# Reading a nanobody's interface with DNA polymerase III PolC

The target is bacterial PolC-type DNA polymerase III, possibly a single domain of it: MTDKSDINFIAIDFETATSKRASICEVGICVIRHGEIAETRSWLVRPEDNRYQYWNIKVHGIRPHDTEDAPDFRQVWEEIERTYLDEFDTFVAHNVPFDRSCLQHSAELYRIHLPELKWICSLQMARKIYSFGCNSLDYLCEQLGIEQRTHHRAGDDAEMCARLYLREINDMANNQNNRKL

The starting binder is a nanobody: QVQLVESGGGLVQAGDSLRLSCAASGRTFSVHAMGWFRQALGKEREFVAVINRYGDRTYYTDSVKGRFTISRDNAKNTVYLQMNSLKPEDTAVYYCARLGDGFKGYGDPGDAVDYWGQGTQVTVSS

The target's site includes an acidic patch (D13, E15, D99), a helical face (W55, N56, K58, V59, H60), and a loop (G133 to S136) near R127, D138, Y139 and E142. Numbering runs sequentially along each chain, without an antibody scheme.

Every structure and binding outcome here is a computer's prediction, not a measurement. Each mutant is built from and compared with the parent, meaning the best design so far. Replacements are always in the binder.

## The acidic patch and the target's loop

Q: Binder V31 in CDR1 rests against target C134 and Y139. Binder K104 in CDR3 forms salt bridges with target D13 and E15. Tighter or looser binding after V31A and K104R?

A: Tighter, by prediction, and this mutant becomes the parent. A31 keeps valine's partners, while R104 pairs with target D13 and D99. Arginine's broad charged tip may suit the acidic patch, though either replacement could be responsible.

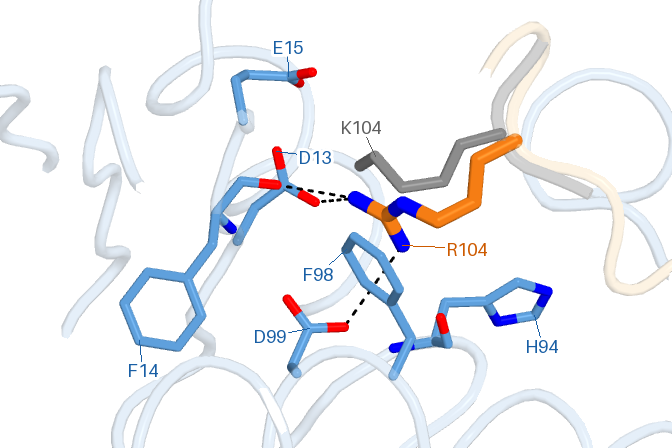
K104R near target D13, E15 and D99, with the old side chain gray, the new one orange and target residues blue. These views use one predicted model apiece and draw its polar contacts as dashes; some don't hold up in repeat predictions, and the text doesn't count them.

Q: Binder H32 touches target C134, R53 in CDR2 pairs with target D138 and E142, and D101 in CDR3 pairs with target R127 and hydrogen-bonds to N135. Would you expect H32L, R53S and D101T to help engagement?

A: No, they should hinder it severely. The model cannot place this mutant reliably. Removing charged partners on both sides of the target's loop is a plausible cause.

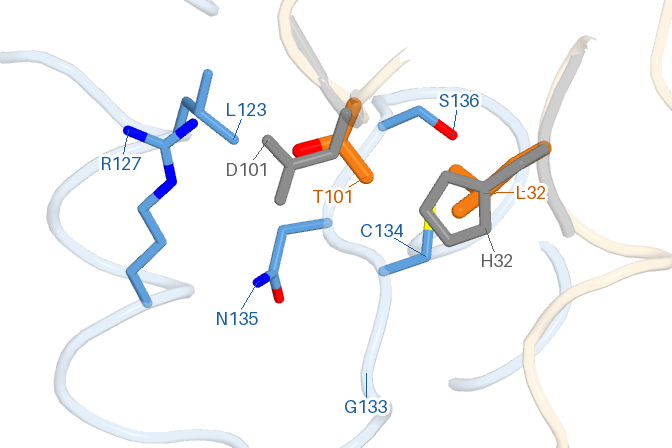
D101T and H32L overlaid on the parent's pose, near target R127, C134 and N135.

## Around target C134 and W55

Q: Binder H32 touches target C134, R57 grazes target K58, and P109 lies against target W55. Do H32F, R57E and P109M leave binding better or worse?

A: Better, the model predicts, and all three carry forward. F32 reaches target G133 as well as C134, E57 brushes W55 and K58, and M109 stays on W55. Larger nonpolar side chains may fit these surfaces better, and losing R57 may ease repulsion from target K58.

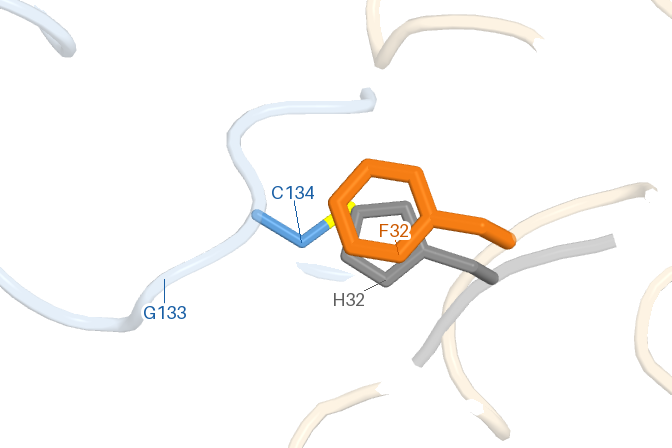
H32F beside target G133 and C134.

Q: Binder E57 only skims target W55 and K58, while M109 rests on W55. Are E57T and M109L an upgrade?

A: Yes, a predicted upgrade, giving a new parent. T57 makes no lasting contact, and L109 stays on target W55. Binder F103 and Y106 now also meet W55, and binder T58 gains a backbone hydrogen bond to target K58. The benefit may come from these neighbors settling into place.

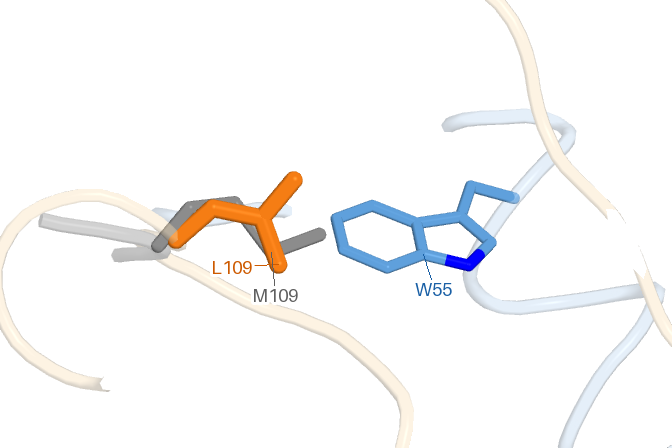
M109L beside target W55.

## CDR3 and its flanking loops

Q: Binder T28 touches target G133, and R53 pairs with target E142. Binder Y106 hydrogen-bonds to target E15 and the T16 backbone, its ring against W55, N56, V59 and H60. Predict the consequence of T28L, R53M and Y106G.

A: Probably much weaker engagement. L28 keeps its contact, but M53 loses the salt bridge and G106 hardly reaches the target. The pose shifts, and binder R104 loses target F14 and F98. Removing the ring likely leaves a gap.

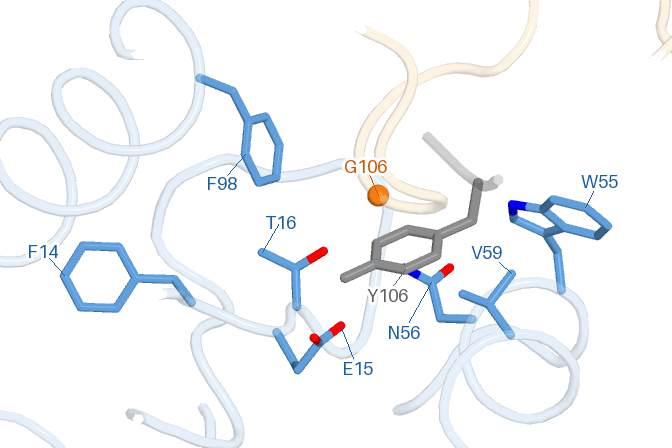
Y106G near target E15, T16, W55 and V59.

Q: Binder F32 touches target C134, Y59 touches target W55, and Y106 spans target E15 and the helical face. Tighter or looser after F32H, Y59F and Y106G?

A: Far looser, by prediction. H32 keeps its partner and F59 adds target K58 and V59, but G106 makes only glancing contact, and binder R104 loses target E15 and F14. Y106G, shared with the previous mutant, is the likeliest cause.

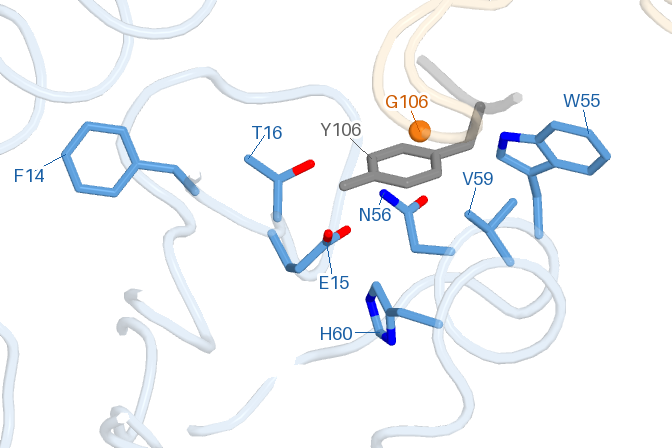
Y106G near target E15, W55, V59 and H60.

Q: Binder D101 pairs with target R127 and lies along C134 to S136. Binder G102 makes a backbone hydrogen bond to target N95. Would you expect D101S and G102F to help?

A: No, they should hinder engagement greatly, and no dependable pose emerges. Serine lacks the charge to pair with target R127, and phenylalanine may crowd the spot where glycine fits.

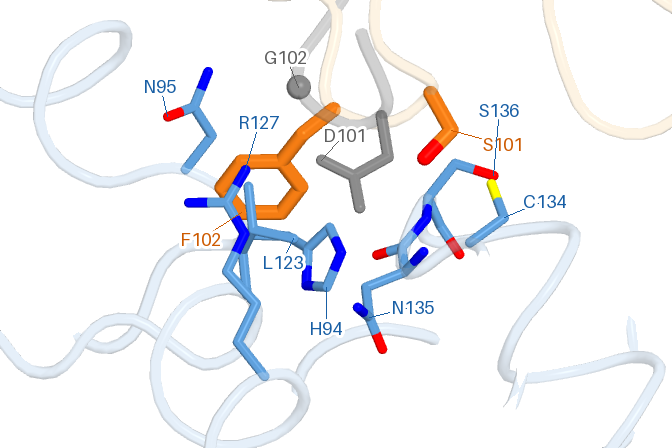
D101S and G102F overlaid on the parent's pose, near target N95, R127 and N135.

Q: Binder R104 pairs with target D13, E15 and D99 and hydrogen-bonds to the F14 backbone. Binder G107 grazes target W55. Do R104Y and G107L leave binding better or worse?

A: Much worse in the prediction, which settles on no trustworthy arrangement. Tyrosine cannot balance the patch's negative charge, and leucine may restrict the CDR3 backbone.

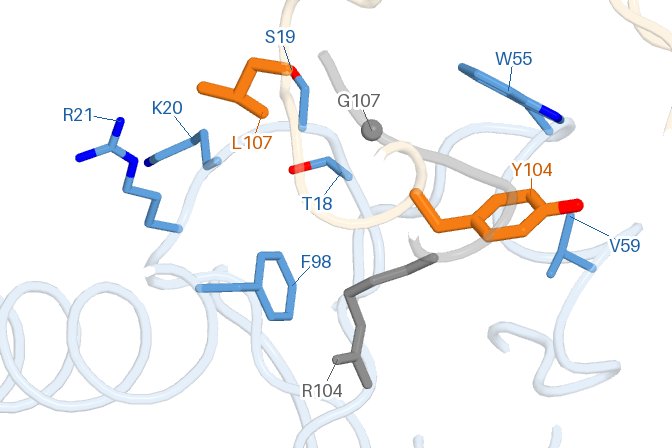
R104Y and G107L overlaid on the parent's pose, near target W55, V59 and F98.

Q: Binder T58 makes a backbone hydrogen bond to target K58, and D101 links target R127 and N135. Are T58S and D101Y an upgrade?

A: No, a steep predicted downgrade, with the binder's placement uncertain. Serine could in principle keep a backbone bond, so suspicion falls on trading a small acid for a bulky neutral ring.

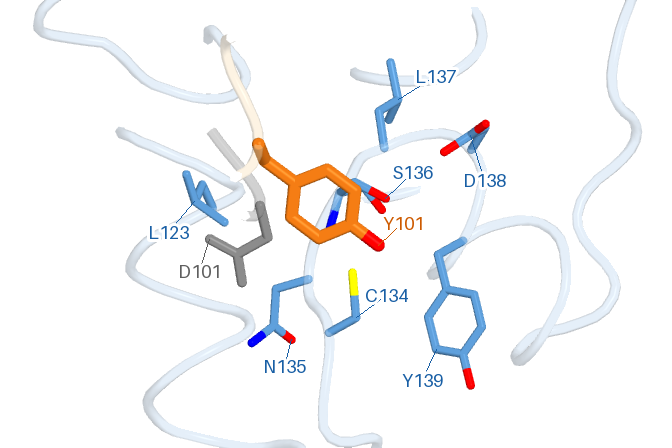
D101Y overlaid on the parent's pose, near target L123, C134 and N135.

Q: Binder A31 touches target C134 and Y139, and Y106 hydrogen-bonds to target E15 and T16. Predict the consequence of A31V and Y106F.

A: Probably much weaker engagement. V31 has alanine's partners. F106 still lies against the target but has no hydroxyl for hydrogen bonding, and binder R104 loses its salt bridge to target E15. A ring alone seems insufficient, although A31V may contribute.

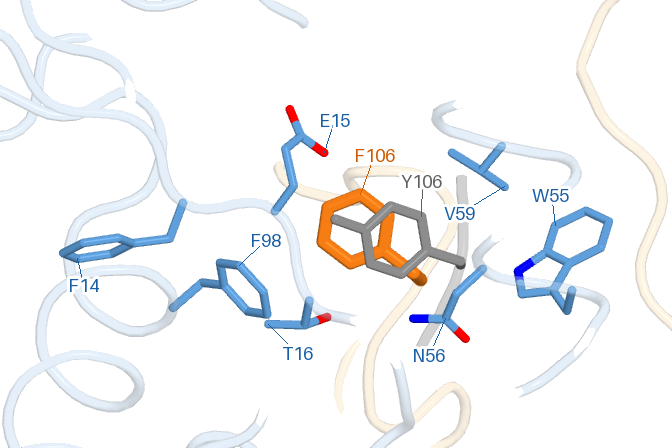
Y106F near target E15, T16, V59 and F98.

Q: Binder Y106, with its bonds to target E15 and T16, and binder L109 both rest on target W55. Tighter or looser after Y106F and L109T?

A: Far looser, the model says. F106 keeps only target W55, and T109 loses steady contact. Binder R104 gains a bond to target H94's backbone but again loses E15, while binder T58 and G105 lose their backbone bonds. The hydroxyl may help organize its neighbors.

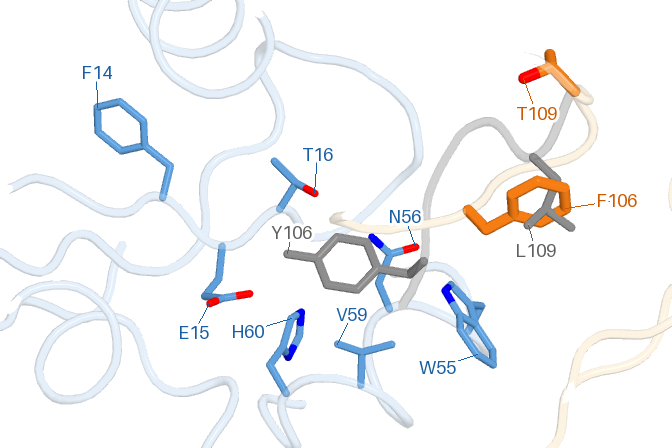
Y106F and L109T near target E15, W55 and V59.

## The rim and center of the site

Q: Binder T28 touches target G133, and Y59 lies against target W55. Would you expect T28D and Y59L to help?

A: No, they should hinder engagement. D28 gains hydrogen bonds to target Y139 and the G133 backbone, but L59 touches target K58 instead of W55, and binder F103 also leaves W55. Lost aromatic contact may outweigh the new bonds.

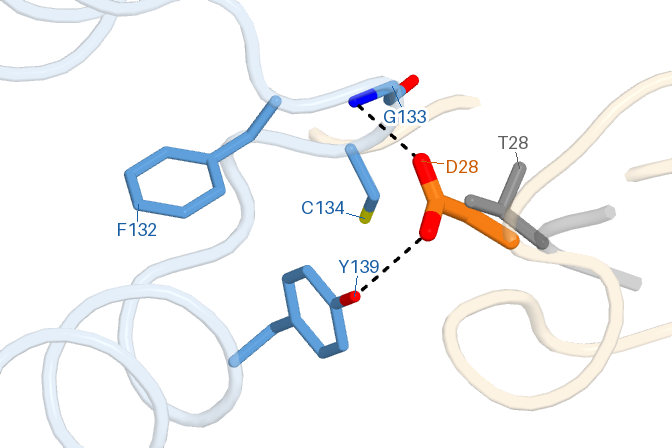
T28D near target G133 and Y139.

Q: Binder R104 occupies the acidic patch, G105 makes a backbone hydrogen bond to target W55, and Y106 bonds to target E15 and T16. Do R104P, G105N and Y106W leave binding better or worse?

A: Far worse by prediction, with no credible pose. Charge, backbone flexibility and the hydroxyl all change together, so the cause cannot be separated out.

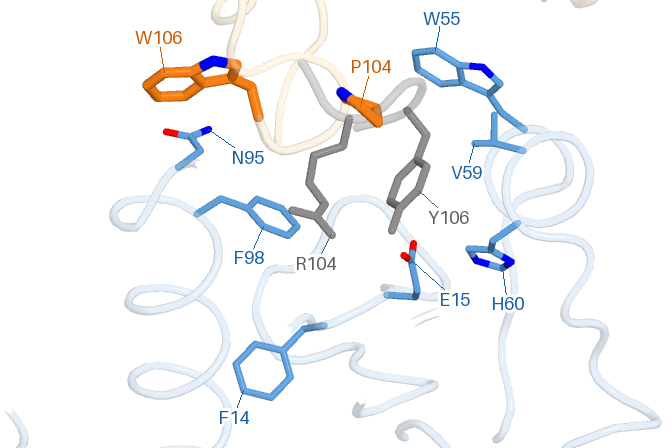
Y106W and R104P overlaid on the parent's pose, near target E15, W55 and F98.

Q: Binder R53 pairs with target E142, binder Y54 brushes target D138, and binder F103 rests on target W55. Are R53K, Y54R and F103Y an upgrade?

A: No, a predicted sideways move, so the parent stays. K53 pairs with target D138 instead, R54 finds no stable partner, and Y103 only skims target W55. Keeping a positive charge at binder position 53 may be enough.

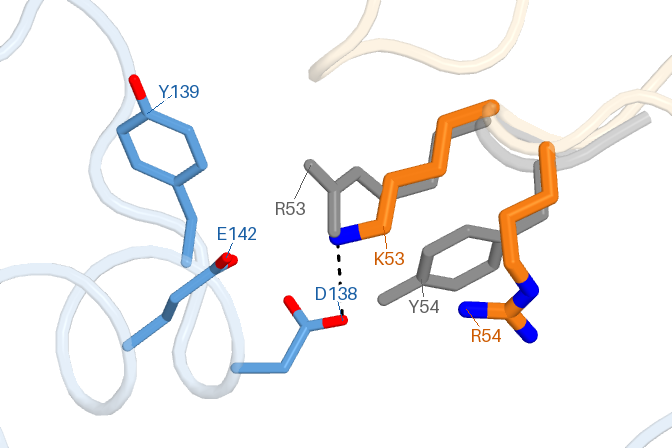
R53K and Y54R near target D138, Y139 and E142.

Q: Binder Y59 touches target W55, and R104 pairs with target D13, E15 and D99. Predict the consequence of Y59W and R104H.

A: Probably weaker engagement. W59 touches target W55 and V59, though binder V50 loses W55. H104 keeps only target F98. Shorter and mostly neutral, histidine seems a poor partner for the acids.

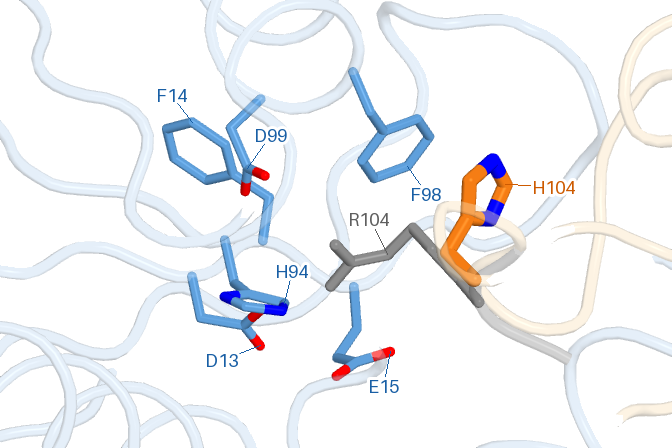
R104H near target D13, E15, D99 and F98.

Q: Binder R104 and Y106 both bond to target E15, with the tyrosine ring against the helical face. Tighter or looser after R104N and Y106V?

A: Looser, by prediction. N104 touches only target F98 and V106 only N56 and V59, so the missing polar bonds likely matter. The contacts do not explain why this drop is smaller than those of the Y106F mutants.

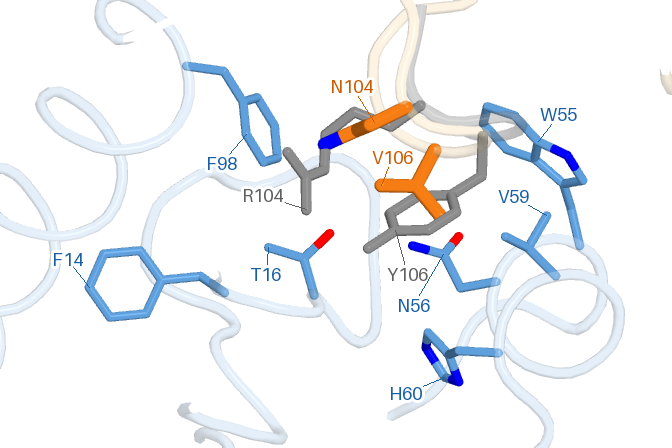
Y106V and R104N near target N56, V59 and F98.

Q: Binder Y54 grazes target D138, Y106 spans target E15 and the helical face, and G107 brushes target W55. Would you expect Y54L, Y106P and G107F to help?

A: No, they should hinder engagement badly. L54 has no steady partner, P106 keeps only target W55, and F107 meets W55 and N56. Binder R104 loses target E15, and binder T58 and G105 lose their backbone bonds. A ring next door apparently cannot substitute for Y106.

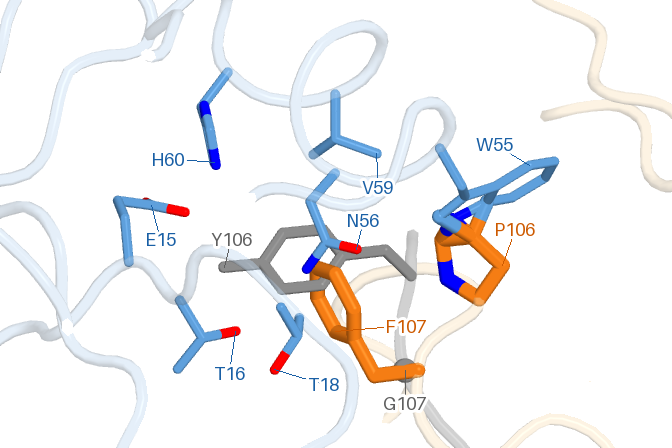
Y106P and G107F near target E15, W55 and N56.

## What this target wants

The best design comes from the E57T and M109L mutant. It differs from the start by V31A, H32F, R57T, K104R and P109L, and is predicted to bind far better, with a confidently modelled interface.

Its sequence is: QVQLVESGGGLVQAGDSLRLSCAASGRTFSAFAMGWFRQALGKEREFVAVINRYGDTTYYTDSVKGRFTISRDNAKNTVYLQMNSLKPEDTAVYYCARLGDGFRGYGDLGDAVDYWGQGTQVTVSS

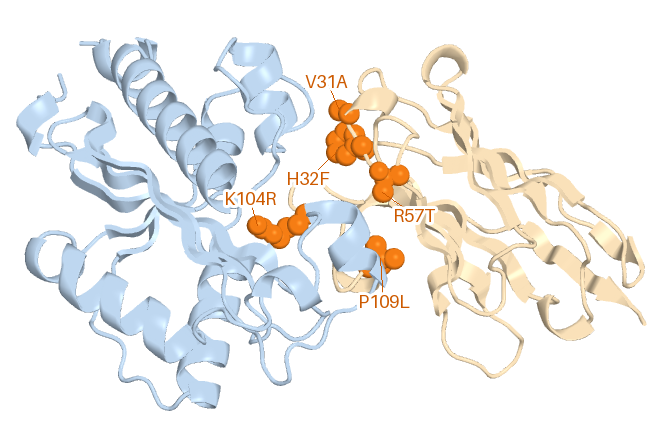
The final complex, target pale blue and binder pale orange, with side chains that differ from the start as orange spheres.

The predictions favor an interface carried by the binder's CDR3: aspartate at 101 for target R127 and N135, arginine at 104 for the acidic patch, and tyrosine at 106 to bond with target E15 and T16 while covering the helical face. Around target W55, they favor aromatic or nonpolar side chains, such as binder Y59, F103 and L109. At the rim, they favor binder A31 and F32 against target C134, and a positive charge at binder position 53 near target D138 and E142.

They argue against neutralizing binder positions 101 or 104, replacing Y106 even with phenylalanine, or enlarging the glycines at 102, 105 and 107. Every mutant changes several residues, so these preferences remain inferences.